Biochemist: The target is a UPF0033 domain-containing protein: MLKRKRVLSLANKVVDARGRSCPEPVMMTKVALETSSPPIEVLVDNEVAKENVTRFAKSKGFQVKVTEYDEEFKLEIV

The starting antibody Fv, numbered sequentially along each chain, is: VH: EVQLVQSGAEVKKPGASVKVSCKASGYTFTDYRMSWVRQAPGQRLEWMGYIYPYSGGTKYNEKFTGRVTITRDTSASTAYMELSSLRSEDTAVYYCARALHPYSIYFSRDLAYWGQGTLVTVSS VL: DIQMTQSPSSLSASVGDRVTITCRASQDINNMLNWYQQKPGKAPKLLLYYASNLQSGVPSRFSGSGSGTDYTLTISSLQPEDFATYFCQQTYKKPYTFGGGTKVEIK

Co-folded model of the target and the binder:
Amino acid sequence: MLKRKRVLSLANKVVDARGRSCPEPVMMTKVALETSSPPIEVLVDNEVAKENVTRFAKSKGFQVKVTEYDEEFKLEIV
Amino acid sequence: EVQLVQSGAEVKKPGASVKVSCKASGYTFTDYRMSWVRQAPGQRLEWMGYIYPYSGGTKYNEKFTGRVTITRDTSASTAYMELSSLRSEDTAVYYCARALHPYSIYFSRDLAYWGQGTLVTVSS
Amino acid sequence: DIQMTQSPSSLSASVGDRVTITCRASQDINNMLNWYQQKPGKAPKLLLYYASNLQSGVPSRFSGSGSGTDYTLTISSLQPEDFATYFCQQTYKKPYTFGGGTKVEIK
Repeated sequence: MLKRKRVLSLANKVVDARGRSCPEPVMMTKVALETSSPPIEVLVDNEVAKENVTRFAKSKGFQVKVTEYDEEFKLEIV
Repeated sequence: EVQLVQSGAEVKKPGASVKVSCKASGYTFTDYRMSWVRQAPGQRLEWMGYIYPYSGGTKYNEKFTGRVTITRDTSASTAYMELSSLRSEDTAVYYCARALHPYSIYFSRDLAYWGQGTLVTVSS
Repeated sequence: DIQMTQSPSSLSASVGDRVTITCRASQDINNMLNWYQQKPGKAPKLLLYYASNLQSGVPSRFSGSGSGTDYTLTISSLQPEDFATYFCQQTYKKPYTFGGGTKVEIK
């Protein structure tokens, strides 16, 4: 399924918010969207952060693809 | 060039605590998850938990929740594992190990670089 | 917890032999399976990740295959330096459990 070179990020920016508490994941995403163009990847490690970052990005007009793996989430904001 | 250098062997009595250090060099410490794994004599490896060094957030094997605390000092590029209420069955070699990739949800658990190990002996 | 069962627990083989070690998970782990080599008194060394991806610096005689619950490490032509214990580890679901190991002895 996944090859080494296919797992490297193609995003302009990767925001690693894993281990962060509310509201940091959303705040970090907001800063990233203000300073970089999509595609932007955001990494979070809980469902609440995944839902909050997704809702925030969609409210700003972006699309979000969510990939989940063992309570970690990759949010690709395009 | 990646190196993980652990603190020396320790002998402890039951009920005591031990804190093992793991000093990292040759890479950006805060970019990579650091895991702790132990191996009792003649036994399989056992994952204890990890830390995201940037944020300080941790995840633990539930077997050790309540007894293990993983921390870091980012200014010293050093991770720590403290195990409390030691028992004789905690006698093991304790390893720190760095993730393969910094930003993958798939490959940031694969343990690409290992410390030399720290023997902790718990004896009555 | 996902249980990892390795077989055989030990084997003896001659230099040049093809060696196969198996690892079975108690549930589908979606190729999230690593292989490590450990020599006496040393830390483990990552050989393969994601079932079949060869780690940098690992000789091409090592290969991995499998899917679902059943995974295989193959050494195509055993060398004297391959005397070691080999462990699988699943990384699919916490806690990330290891197999019991396979000790490879050179005849």

Structural biologist: All structures and binding outcomes here are computed, with no experimental support.

Biochemist: What happens with VH Ser55→Tyr and VL Asn53→Gln?

Structural biologist: The calculation disfavors them. In CDR-H2, tyrosine hydrogen-bonds to target Arg20 but loses serine's bond to the Arg18 backbone and packing on Gly19. VL position 53 stays peripheral.

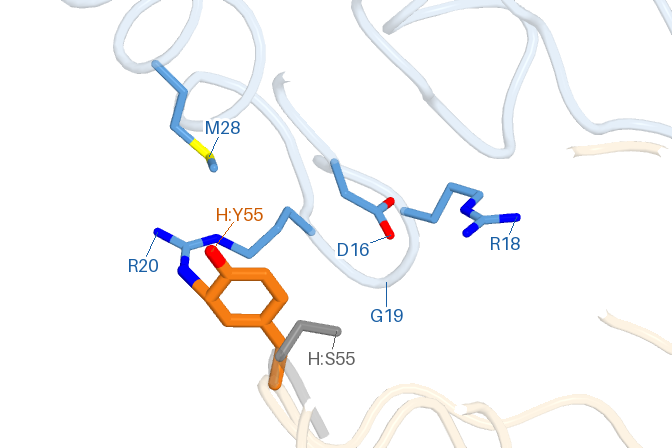
VH Ser55→Tyr near target Arg18, Gly19 and Arg20, with the old side chain gray, the new orange and target residues blue. These views use one predicted model apiece and draw its polar contacts as dashes; the text counts only contacts that most of the models share.

Biochemist: And VH Ile105→Pro, in CDR-H3?

Structural biologist: It is predicted to be severely damaging. Isoleucine packs against target Thr67, Tyr69, Glu72, Phe73 and Lys74. Proline yields no reliable pose, perhaps because it cannot fill that space.

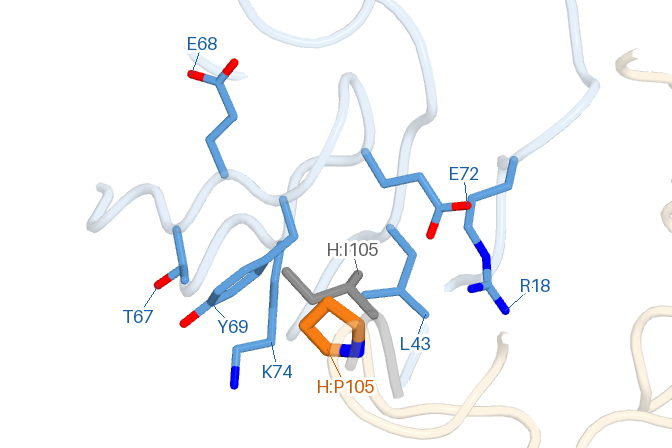
VH Ile105→Pro near target Tyr69 and Lys74.

Biochemist: VL Tyr92→Phe, in CDR-L3?

Structural biologist: Predicted binding is essentially unchanged. Either ring only grazes target Tyr69 and Asp70, so the hydroxyl seems dispensable. The starting design remains the running best.

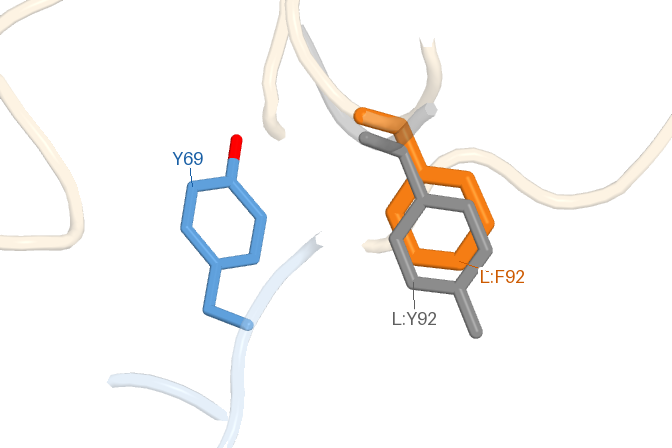
VL Tyr92→Phe near target Tyr69.

Biochemist: What about VH His101→Arg, in CDR-H3?

Structural biologist: The calculation favors it, making it the running best. Histidine has no steady contact and arginine merely brushes target Leu8, leaving the gain largely unexplained.

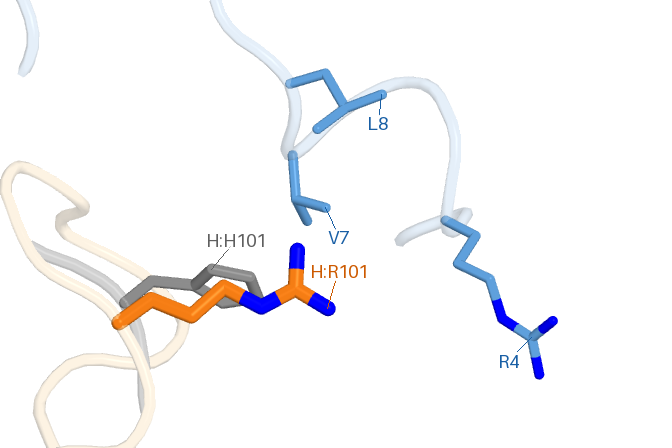
VH His101→Arg near target Val7 and Leu8.

Biochemist: Add VH Ile105→Val and VL Tyr50→Phe?

Structural biologist: This candidate is expected to be a much weaker binder, and cannot be placed confidently. VL Tyr50 lacks steady contacts in the running best, so shortening the well-packed isoleucine is the likelier cause, though unproven.

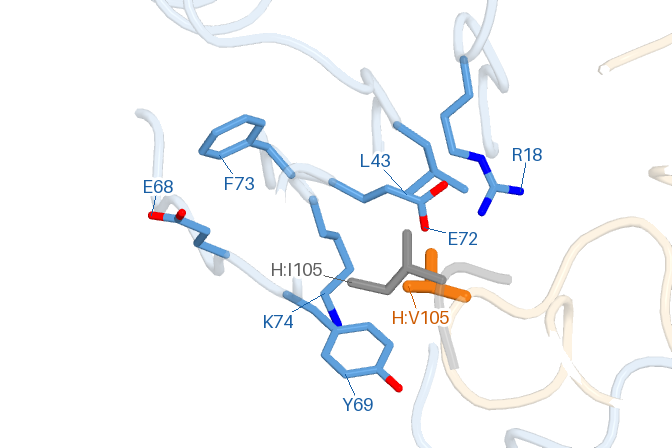
VH Ile105→Val near target Tyr69 and Glu72.

Biochemist: VH Ser104→Asp with Tyr106→Ile, both in CDR-H3?

Structural biologist: The pair is predicted to be advantageous and is carried forward. Position 104 loses its backbone bond to target Arg18, while VH Ser108 gains a bond there. Isoleucine keeps contact with target Tyr69 and trades Val7 for Arg6. Aspartate may suit these basic surroundings, but the credit cannot be divided.

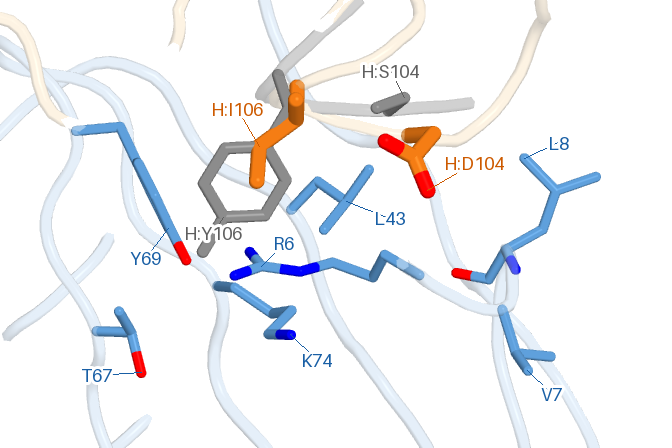
VH Ser104→Asp and Tyr106→Ile near target Arg6, Leu8 and Tyr69.

Biochemist: How does VH Ile106→Tyr fare with VL Asn53→Ser?

Structural biologist: It gives a poorer predicted binder. Tyrosine packs against target Thr67 instead of Arg6, and serine, in CDR-L2, loses asparagine's hydrogen bond to the target Lys5 backbone. Either could matter.

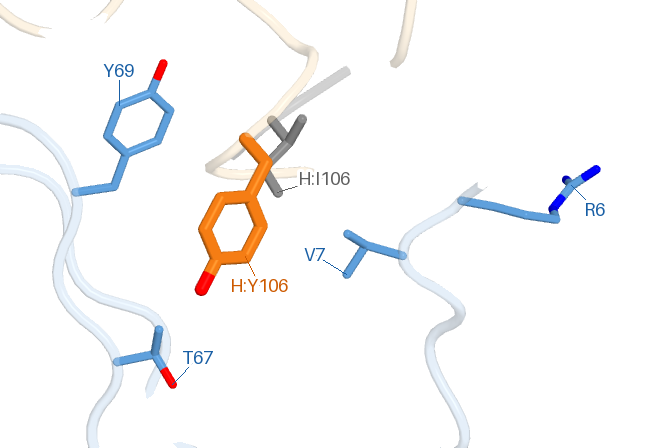
VH Ile106→Tyr near target Arg6, Thr67 and Tyr69.

Biochemist: VH Tyr52→Phe plus VL Lys93→Asn?

Structural biologist: The calculation disfavors this candidate. The CDR-H2 ring still rests on target Arg18 but, lacking its hydroxyl, cannot hydrogen-bond to Glu72. Asparagine also gives up lysine's packing on target Asp70.

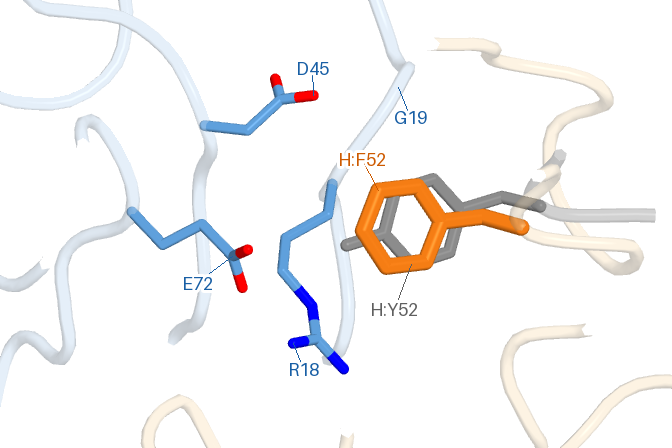
VH Tyr52→Phe near target Arg18 and Glu72.

Biochemist: And VH Phe107→Trp, in CDR-H3?

Structural biologist: A far weaker binder is expected. Phenylalanine lies against target Arg6 and Leu8, whereas tryptophan only skims Lys3 and Arg4. The larger ring probably does not fit the original spot.

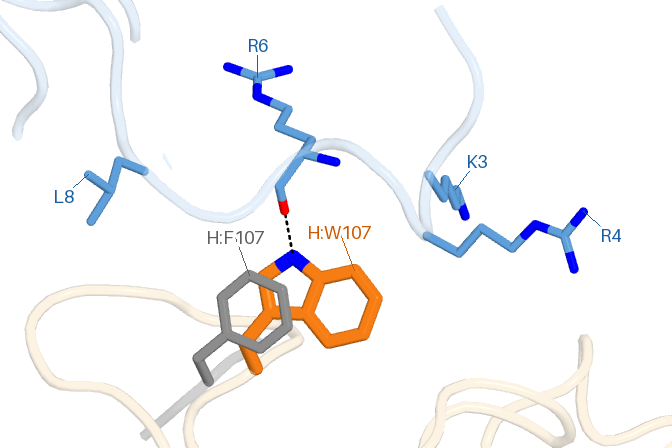
VH Phe107→Trp near target Lys3, Arg4, Arg6 and Leu8.

Biochemist: What of VL Ser52→Trp, Asn53→Asp and Tyr96→His?

Structural biologist: They are predicted to be tolerated, without benefit, and are not kept. Tryptophan adds packing on target Arg4, possibly offsetting position 53's lost bond to the target Lys5 backbone. Histidine makes no steady contact.

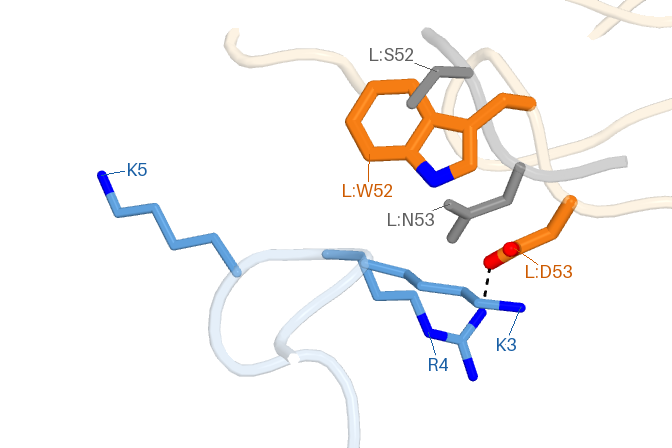
VL Ser52→Trp and Asn53→Asp near target Arg4 and Lys5.

Biochemist: VL Ser52→Arg with Tyr92→Arg?

Structural biologist: That is predicted to be damaging. Neither arginine finds a firm partner, and VL Asn53 loses its bond to target Lys5. Positive charge at position 52 may suit the target's basic N-terminus poorly.

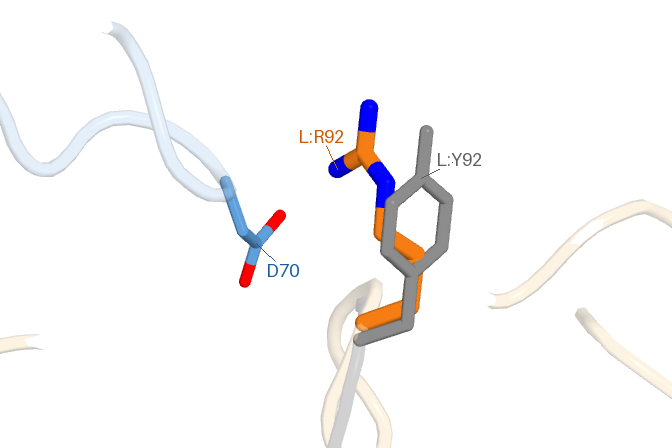
VL Tyr92→Arg near target Asp70.

Biochemist: How about VH Tyr103→Asn with VL Asn30→Asp and Asn31→Asp?

Structural biologist: This is a better predicted binder and becomes the running best. In CDR-H3, asparagine retains packing on target Val14 but not Asp16, while VH Ile105 gains contact with target Arg18. The CDR-L1 aspartates have no steady partners here, though longer-range attraction to the basic N-terminus might contribute.

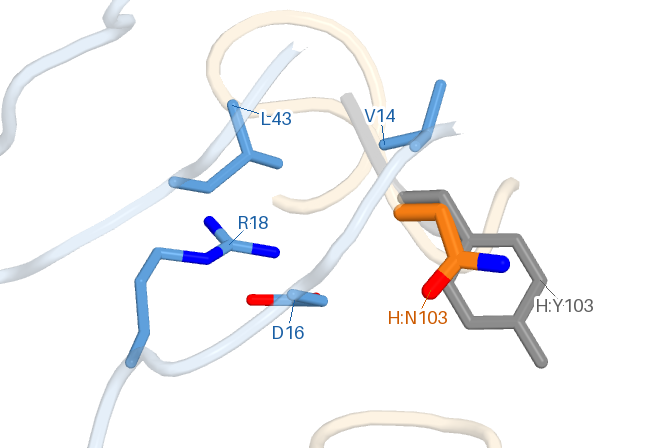
VH Tyr103→Asn near target Val14 and Asp16.

Biochemist: VH Arg101→Tyr, Asp104→Ser and Ile106→Tyr together?

Structural biologist: They are disfavored by the calculation. Position 101 makes no steady contact, 104 regains its backbone bond to target Arg18, and 106 still meets target Tyr69. However, VH Arg109 loses its bond to that tyrosine's backbone, suggesting a less well-seated loop.

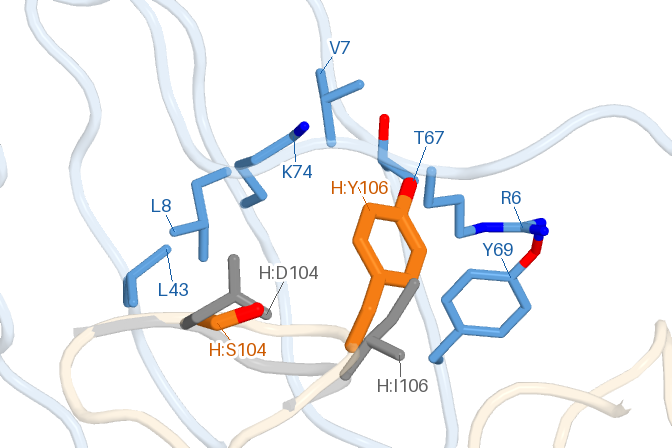
VH Asp104→Ser and Ile106→Tyr near target Arg6 and Tyr69.

Biochemist: And VH Ser108→Asp, in CDR-H3?

Structural biologist: It is expected to be a weaker binder. Serine's hydrogen bond to target Arg18 becomes a salt bridge, but the carboxylate also sits near target Glu72. Repulsion plausibly outweighs the attraction.

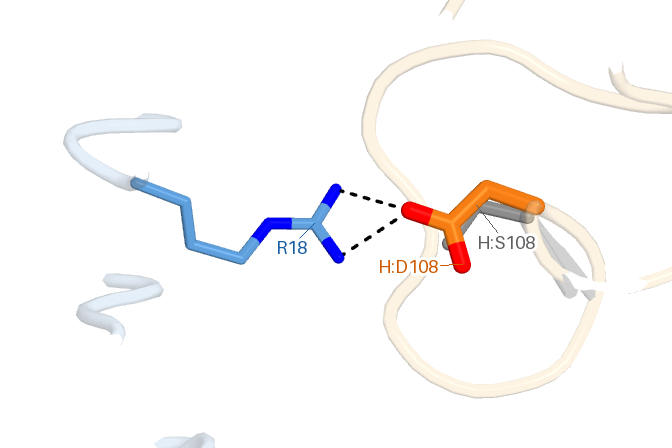
VH Ser108→Asp near target Arg18.

Biochemist: VL Ser52→Asp, in CDR-L2?

Structural biologist: The calculation is indifferent, so serine stays. It has no steady contact, and aspartate scarcely reaches target Lys3.

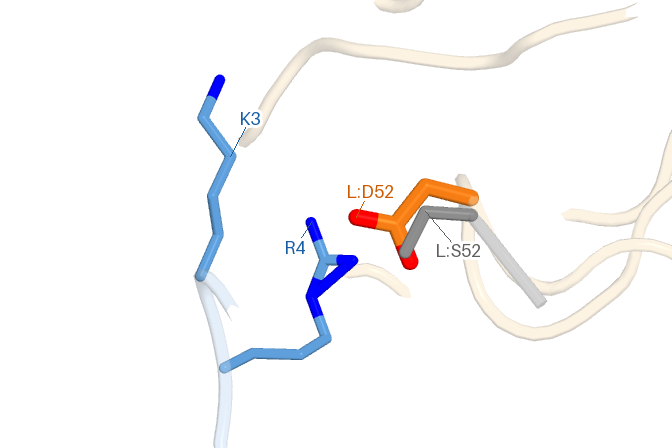
VL Ser52→Asp near target Lys3 and Arg4.

Biochemist: What does VH Asp110→Ile do in CDR-H3?

Structural biologist: It is predicted to be advantageous and joins the running best. Neither residue steadily touches the target, so the effect is presumably indirect: VH Arg109 gains packing on target Tyr69, and VL Lys94 a salt bridge with target Glu71.

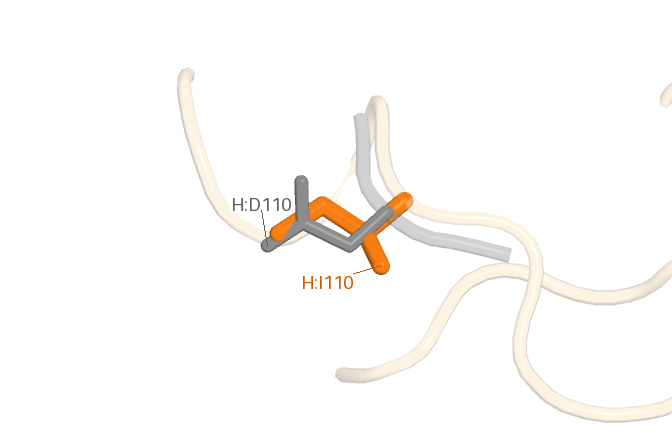
VH Asp110→Ile, with no target residue close enough to draw.

Biochemist: VH Ser55→Arg and Ser108→Asn, with VL Lys93→Tyr?

Structural biologist: The result is a far poorer predicted binder. Arginine forms a salt bridge with target Glu24 but approaches the like-charged Arg20 and forfeits serine's bond to the Gly19 backbone. Asparagine still bonds to target Arg18, and tyrosine adds a bond to target Glu71. Position 55 looks suspect, but its effect is not isolated.

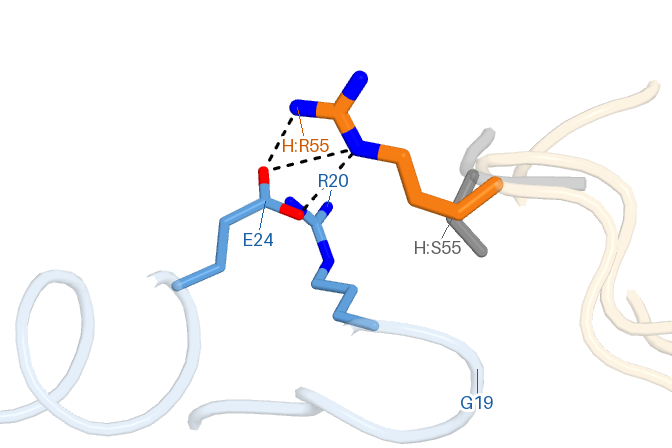
VH Ser55→Arg near target Gly19, Arg20 and Glu24.

Biochemist: And VH Ser108→Gln with VL Tyr92→His?

Structural biologist: These mutations are predicted to be damaging. The longer glutamine hydrogen-bonds to target Asp16 instead of Arg18, and VH Asn103 loses its packing on target Val14. Histidine, like tyrosine, only grazes target Asp70.

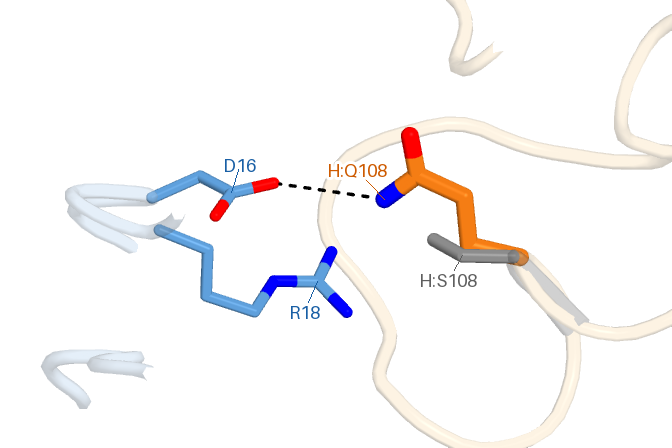
VH Ser108→Gln near target Asp16 and Arg18.

Biochemist: Which candidate is best overall?

Structural biologist: The one combining VH His101→Arg, Tyr103→Asn, Ser104→Asp, Tyr106→Ile and Asp110→Ile with VL Asn30→Asp and Asn31→Asp. It is a far better predicted binder than the start, with a confidently modelled interface.

Its sequence is: VH: EVQLVQSGAEVKKPGASVKVSCKASGYTFTDYRMSWVRQAPGQRLEWMGYIYPYSGGTKYNEKFTGRVTITRDTSASTAYMELSSLRSEDTAVYYCARALRPNDIIFSRILAYWGQGTLVTVSS VL: DIQMTQSPSSLSASVGDRVTITCRASQDIDDMLNWYQQKPGKAPKLLLYYASNLQSGVPSRFSGSGSGTDYTLTISSLQPEDFATYFCQQTYKKPYTFGGGTKVEIK

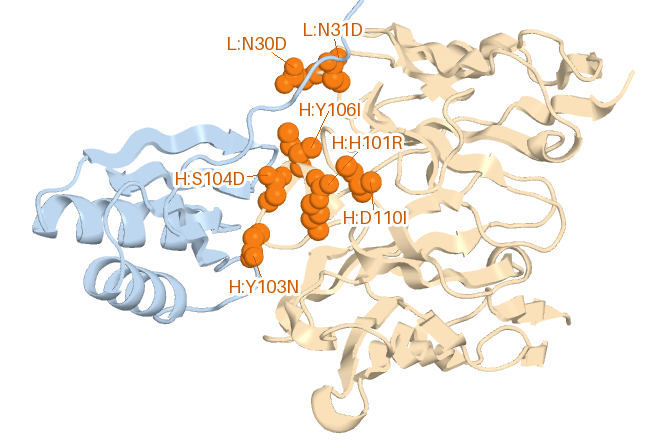
The final complex, with the target pale blue, the binder pale orange and mutated side chains as orange spheres.

Biochemist: What does this target want from a binder?

Structural biologist: The predictions favor a closely fitted hydrophobic CDR-H3: VH Ile105 against target Leu43, Tyr69 and Glu72 through Lys74, VH Ile106 against target Arg6 and Tyr69, and phenylalanine over tryptophan at VH 107.

Around it, they favor matched charges. VH Arg33 and Arg109 pair with target Glu72, and VL Lys94 with target Asp70 and Glu71. In the final model, VH Asp104 and VL Asp31 pair with target Arg6 and Arg4 respectively, though neither mutation appears alone. Hydroxyl-bearing residues add hydrogen bonds: VH Tyr52, Ser55 and Ser108 to target Glu72, the Gly19 backbone and Arg18. Away from the contacts, arginine is favored at VH 101 and isoleucine at VH 110.

The predictions disfavor proline at VH 105 and aspartate at VH 108, where a salt bridge comes with a like-charged neighbor. Combined mutations also argue, less directly, against shortening VH Ile105 or putting bulky side chains at VH 55.